# Changing an antibody Fv against ABRACL

The target was the Costars family protein ABRACL.

Target sequence: MNVEHEVSLLIDEIRRLGSKNADGKTSVKFGVLFNDDQCANLFEALVGTLKAAKRKKVITFDGELLLQGVHDNVDVVLLQD

Starting Fv, with each chain numbered sequentially: VH: QVQLVQSGAEVKKPGSSVKVSCKASGGAIELLTISWVRQAPGQGLEWMGWIFPILEMINYAQKFQGRVIITADESSNTAYMELNSLKSEDTAVYYCAKGKLFGTAPEHPEFLNYMDIWGQGTMVTVSS VL: DIVLTQTPLSLPVSLGDQASISCRSSQSLVYSEGNNALHWYLQKPGQSPKLLIYKASNRYSGVPDRFSGSGSGTDFTLKISRVEAEDLGVYFCSQTLISNAITFGAGTKLELK

All structures and binding outcomes here were predicted from modelled complexes, not measured.

## Mutant 1

Heavy-chain p.Leu55Phe with p.Pro106Glu ranked far worse than the starting design, which remained the template, the design to build on and compare against. In CDR-H2, Phe55 kept leucine's contacts with target Lys51 and Leu65 and added Val47, but neighbouring Phe52 and Ile54 lost contact with target Ala45 and Gly48, respectively. Position 106 in CDR-H3 made no consistent contact either way, although removing proline might have loosened the loop. Neither change could be blamed individually.

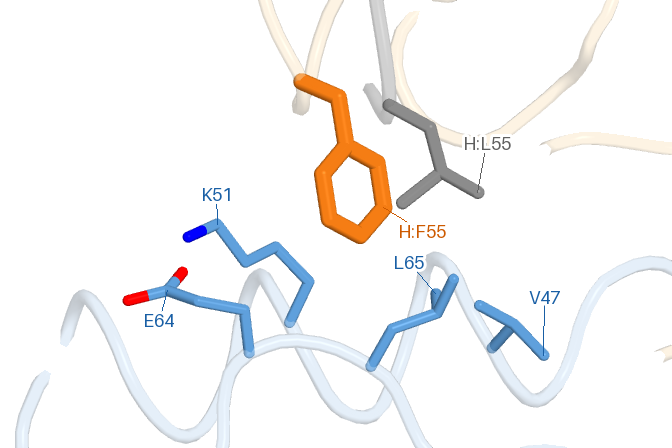
Heavy-chain p.Leu55Phe with target Val47, Lys51, Glu64 and Leu65, showing the old side chain in gray, the new in orange and the target in blue. Each close-up shows one of several predicted models, with close polar atoms joined by dashes; some don't hold up in repeat predictions, and the text doesn't count them.

## Mutant 2

Heavy-chain p.Thr104Ala weakened predicted binding and was dropped. In CDR-H3, threonine had rested against target Leu67 and hydrogen-bonded to the backbone of Gln68. Alanine only grazed them, suggesting that it was too small for this site. Heavy-chain Lys100 also lost its salt bridge to target Glu44.

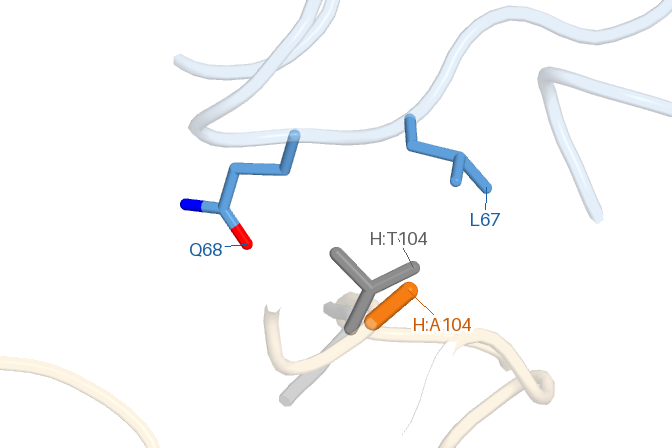
Heavy-chain p.Thr104Ala with target Leu67 and Gln68.

## Mutant 3

Heavy-chain p.Glu110Arg with light-chain p.Glu33Asp ranked better and became the template. Position 110 in CDR-H3 had no lasting target contact before or after, while the shorter Asp33 in CDR-L1 just brushed target Gln68. Heavy-chain Lys100 gained a hydrogen bond to the backbone of target Asn41. These small differences did not clearly explain the gain.

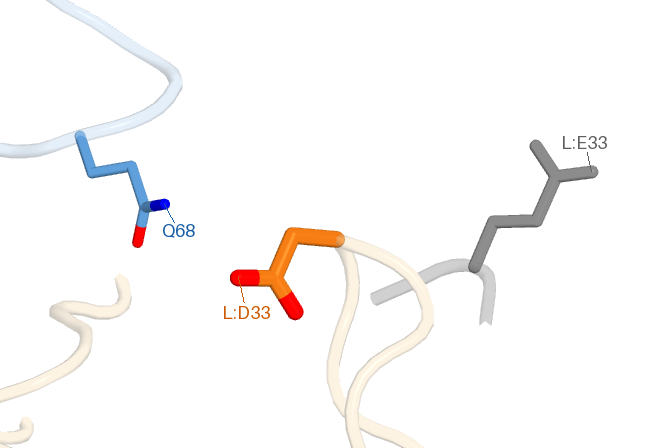
Light-chain p.Glu33Asp with target Gln68, the old binder superimposed on the new pose.

## Mutant 4

Heavy-chain p.Thr104Val was expected to enhance affinity and was carried forward. Valine resembles threonine in shape but has a methyl in place of the hydroxyl. It kept the contact with target Leu67, added Phe34 and Val47, and hydrogen-bonded to Gln68 through its own backbone. Light-chain Tyr31 also settled against target Gln68, though heavy-chain Phe111 left target Leu67. Together with the alanine result, this suggested that the hydrophobic site needed nonpolar bulk more than a hydroxyl.

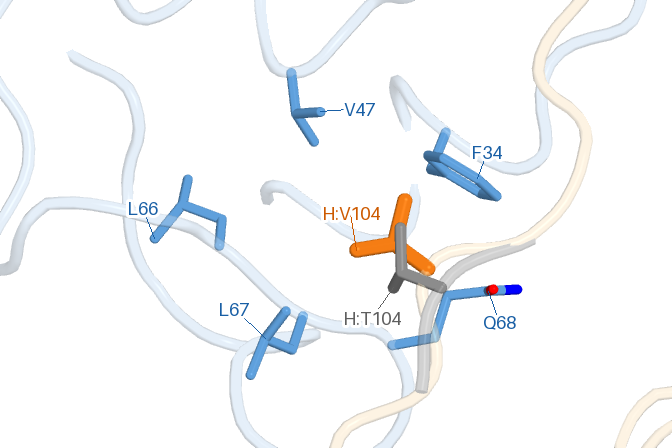
Heavy-chain p.Thr104Val with target Phe34, Val47, Leu66, Leu67 and Gln68.

## Mutant 5

With heavy-chain p.Gly27Ser and light-chain p.Tyr31Arg, predicted binding was much weaker, so the template stood. In CDR-H1, Gly27 had skimmed target Met1, whereas serine hydrogen-bonded to Glu6. In CDR-L1, arginine lost both the packing and the hydrogen bond that tyrosine had made with target Gln68. Heavy-chain Phe52 also left target Val47 and Gly48. Losing the tyrosine was a plausible cause, but it was not tested alone.

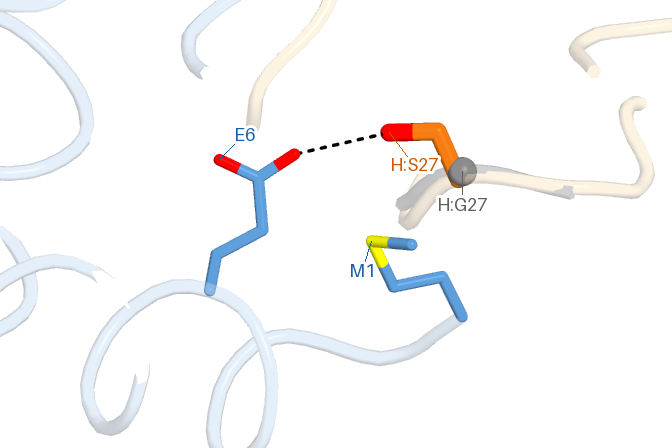
Heavy-chain p.Gly27Ser with target Met1 and Glu6.

## Mutant 6

Heavy-chain p.Leu32Lys with p.Gly103Asn was expected to reduce affinity sharply and was discarded. In CDR-H1, Lys32 kept leucine's contact with target Glu44 and added a salt bridge to Glu6. In CDR-H3, Asn103 leaned on target Gln68, which glycine had scarcely reached. However, heavy-chain Val104 and Phe111 lost target Phe34 and Leu65, respectively, and the bridge from heavy-chain Lys100 to target Glu44 disappeared. The new polar contacts apparently could not offset a disturbed CDR-H3.

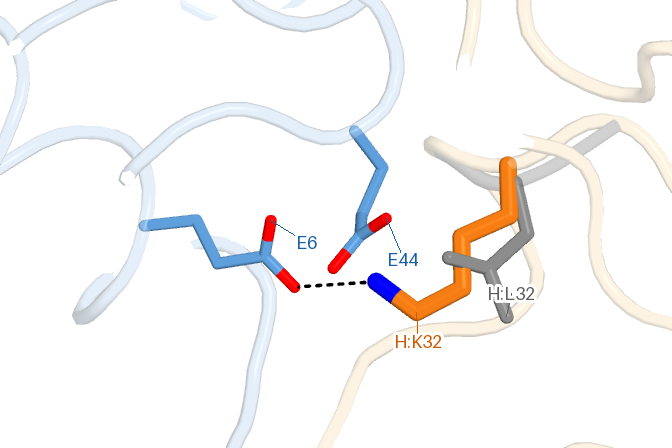
Heavy-chain p.Leu32Lys with target Glu6 and Glu44.

## Mutant 7

Heavy-chain p.Gly26Asp with p.Gly99Asp ranked worse and was not kept. Like the glycines, Asp26 in CDR-H1 only grazed target Met1, and Asp99 in CDR-H3 only grazed Glu44. Heavy-chain Lys100 lost its salt bridge to that glutamate, and CDR-H2 lost contacts with target Val47 and Leu65. An extra negative charge near target Glu44 may have been unfavorable.

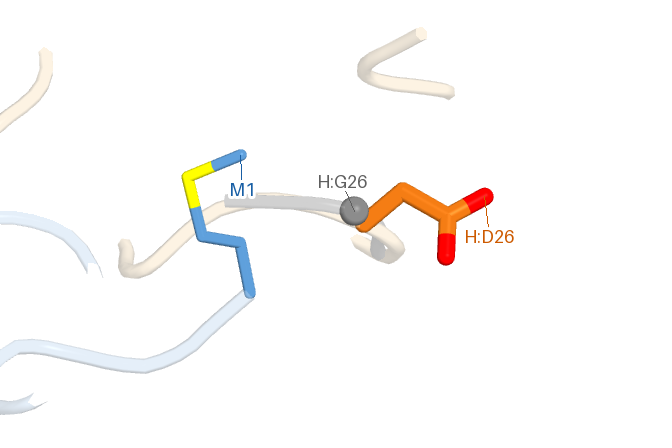
Heavy-chain p.Gly26Asp with target Met1.

## Mutant 8

Heavy-chain p.Leu55Phe with p.Arg110Pro strengthened predicted binding, giving a new template. The larger Phe55 spread across target Val47 and Gly48, which heavy-chain Phe52 gave up, while retaining Lys51 and Leu65. Pro110 met target Leu65, where arginine had made no regular contact, and may have stiffened CDR-H3. Heavy-chain Glu30 traded target Val3 for a salt bridge to Arg55.

Phe55 had also appeared in mutant 1, with a different partner change and template. Its value could therefore have depended on context, or Glu106 could have masked it.

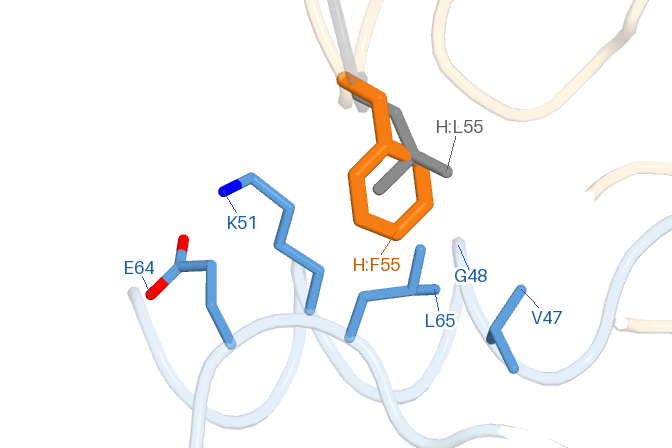
Heavy-chain p.Leu55Phe with target Val47, Gly48, Lys51, Glu64 and Leu65.

## Mutant 9

Heavy-chain p.Lys100Tyr with p.Phe111Ile ranked far below the template and was set aside. No reliable complex emerged, so only the old CDR-H3 contacts offered clues. Lys100 had hydrogen-bonded to the backbone of target Ala40, Asn41 and Phe43, and Phe111 had covered target Val47 and Leu65. Tyrosine cannot reproduce the way a lysine amine serves several carbonyls, and isoleucine has less reach than phenylalanine, so either could have mattered.

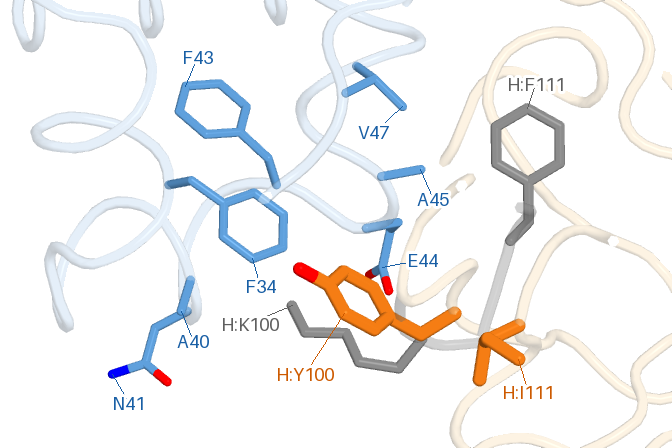
Heavy-chain p.Lys100Tyr and p.Phe111Ile, superimposed on the template's pose, with target Phe34, Ala40, Asn41, Phe43, Glu44, Ala45 and Val47.

## Mutant 10

Predicted binding was far weaker with heavy-chain p.Phe52Leu, and phenylalanine stayed. Its ring had lain against target Ala45, whereas the mutant could not be placed with confidence. That modest contact hardly explained so large an effect; perhaps the ring also supported the surrounding loops.

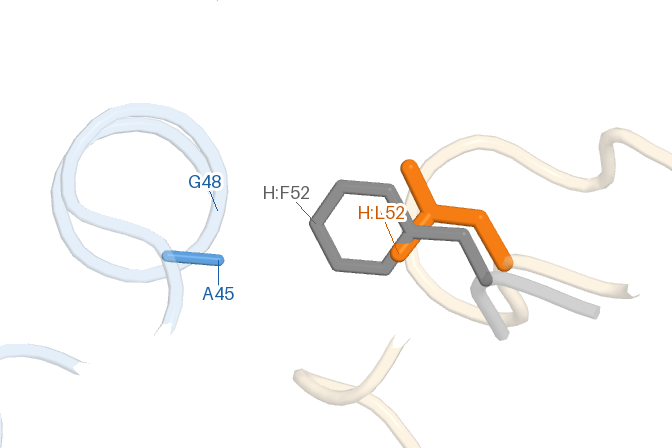
Heavy-chain p.Phe52Leu with target Ala45 and Gly48.

## Mutant 11

Heavy-chain p.Leu31Phe with p.Leu32Val was expected to reduce affinity greatly, leaving the template unchanged. In CDR-H1, Leu31 had fitted against target Val3, Glu6 and Gly48, and Leu32 against Glu44. The mutant's binding position was uncertain. A bulkier residue at 31 or a shorter one at 32 might have spoiled the fit.

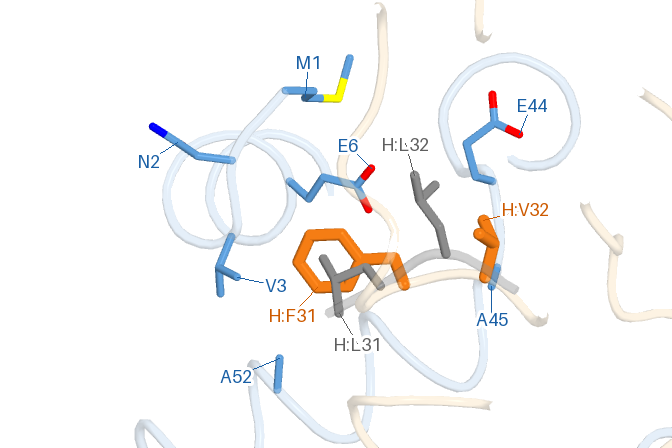
Heavy-chain p.Leu31Phe and p.Leu32Val with target Met1, Asn2, Val3, Glu6, Glu44, Ala45 and Ala52.

## Mutant 12

Heavy-chain p.Leu32Tyr ranked much worse and was not adopted. Tyrosine contacted target Ala45 instead of Glu44, while heavy-chain Phe52 lost its own contact there. Heavy-chain Phe55 left target Gly48, and heavy-chain Glu30 lost its bridge to target Arg55. The ring seemed to displace its neighbours. With the lysine and valine mutants, though both carried other changes, this suggested that leucine's size and shape suited the site.

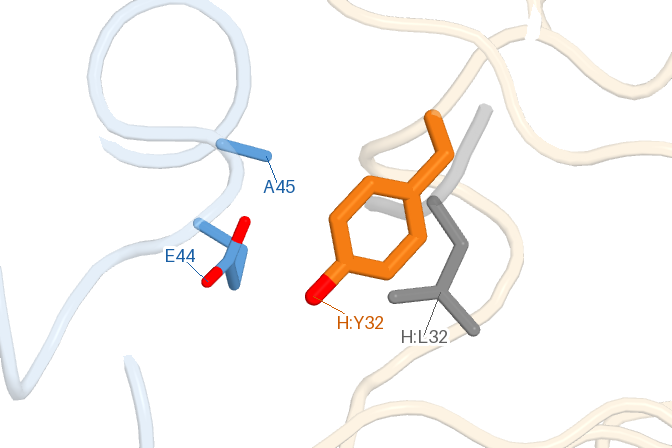
Heavy-chain p.Leu32Tyr with target Glu44 and Ala45.

## Mutant 13

Heavy-chain p.Gly26Met left predicted binding about the same, and the template was retained. Methionine, like glycine and the earlier aspartate, only brushed target Met1. This position probably lay too near the edge of the interface for a longer side chain to help.

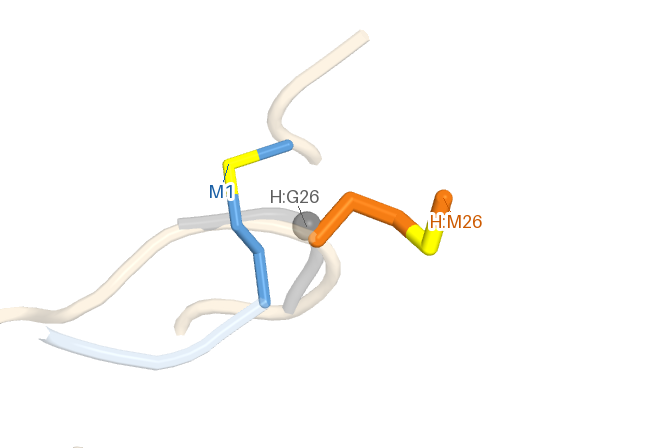
Heavy-chain p.Gly26Met with target Met1.

## Mutant 14

Heavy-chain p.Ala28Trp with light-chain p.Tyr31His gave far weaker predicted binding and was dropped. In CDR-H1, Ala28 had shared a backbone hydrogen bond with target Met1 and nestled against Asn2, while light-chain Tyr31 had held target Gln68. No dependable arrangement was found for the mutant. Tryptophan may have crowded the target's N-terminus, or histidine may have fallen short of Gln68.

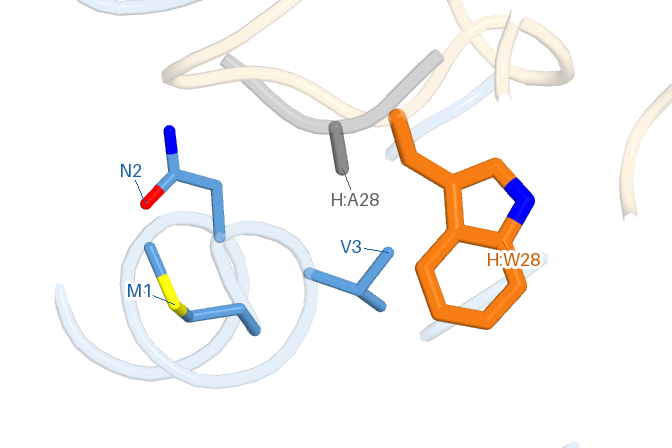
Heavy-chain p.Ala28Trp with target Met1, Asn2 and Val3.

## Mutant 15

Heavy-chain p.Ala28Leu with p.Gly103Leu ranked far worse and was discarded. The modelled complex was again too uncertain to read. The changes added bulk beside target Met1 and Asn2, and where Gly103 had skirted target Phe34 and Gln68. Every enlargement at either position had ranked poorly, hinting at limited room, although none was made alone.

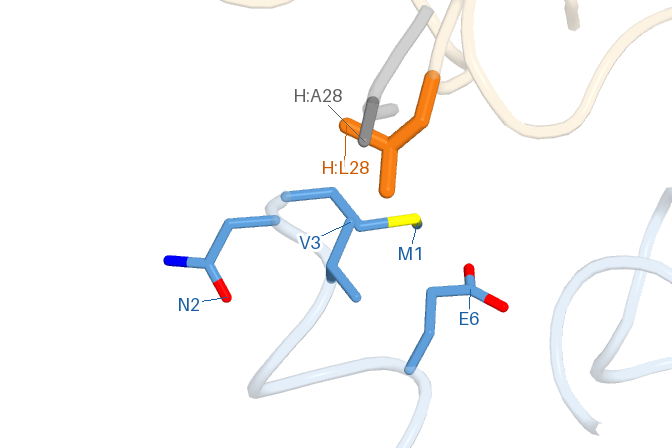
Heavy-chain p.Ala28Leu with target Met1, Asn2, Val3 and Glu6.

## Mutant 16

Heavy-chain p.Gly27Leu with p.Phe111Val was expected to reduce affinity substantially, and the template stayed. Leu27 only grazed target Met1, as glycine had. Val111 lost target Val47 and scarcely reached Leu65, and the bridge from heavy-chain Glu30 to target Arg55 vanished. As with isoleucine, a smaller residue at 111 may have left the hydrophobic patch underfilled, though the change at 27 could also have contributed.

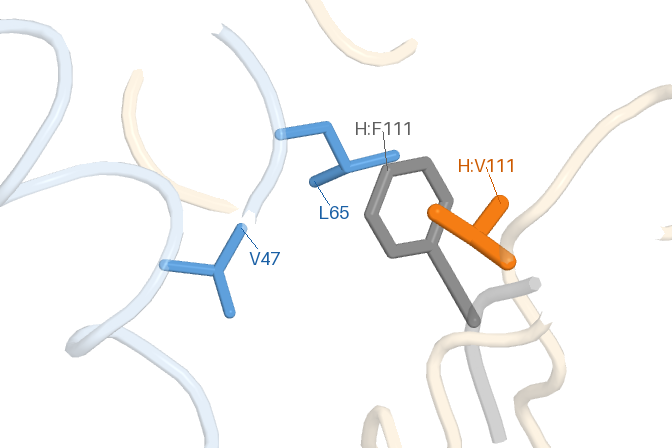
Heavy-chain p.Phe111Val with target Val47 and Leu65.

## What the predictions favored

Mutant 8 was the best design overall, ranking far better than the start with a confidently modelled interface. Relative to the start, it carried heavy-chain p.Leu55Phe, p.Thr104Val and p.Glu110Pro, and light-chain p.Glu33Asp.

Final sequence: VH: QVQLVQSGAEVKKPGSSVKVSCKASGGAIELLTISWVRQAPGQGLEWMGWIFPIFEMINYAQKFQGRVIITADESSNTAYMELNSLKSEDTAVYYCAKGKLFGVAPEHPPFLNYMDIWGQGTMVTVSS VL: DIVLTQTPLSLPVSLGDQASISCRSSQSLVYSDGNNALHWYLQKPGQSPKLLIYKASNRYSGVPDRFSGSGSGTDFTLKISRVEAEDLGVYFCSQTLISNAITFGAGTKLELK

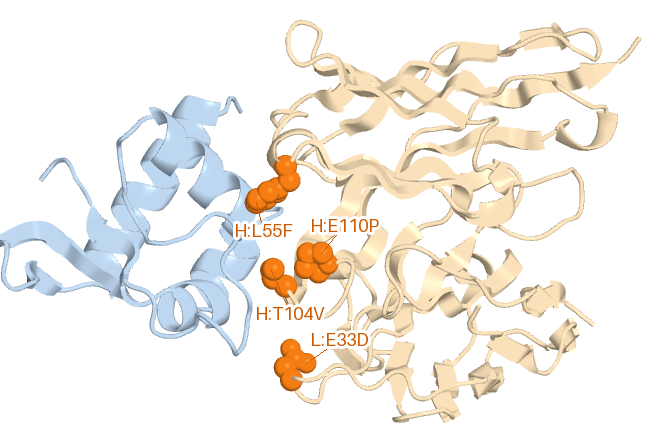
The final complex, with the target in pale blue, the binder in pale orange and side chains differing from the start as orange spheres.

The predictions favored nonpolar coverage of target Phe34, Val47, Leu65 and Leu67, supplied by heavy-chain Phe55, Val104, Pro110 and Phe111. Of these, only valine was shown to help on its own. They also favored an aromatic ring at heavy-chain 52 against target Ala45, and leucines at heavy-chain 31 and 32 against target Val3, Glu6, Glu44 and Gly48.

Polar partners completed the modelled interface. Heavy-chain Lys98 paired with target Glu44, heavy-chain Lys100 bonded to the nearby target backbone, and heavy-chain Leu101 added a backbone-to-backbone bond. Heavy-chain Glu30 paired with target Arg55, while light-chain Tyr31 and Asp33 hydrogen-bonded to target Gln68.

The clearest changes to avoid were alanine at heavy-chain 104, leucine at 52 and tyrosine at 32. Less certainly, because they came in pairs, the predictions disfavored enlarging heavy-chain 27, 28 or 103, shrinking heavy-chain 111, replacing heavy-chain Lys100, Pro106 or light-chain Tyr31, and adding negative charge near target Glu44.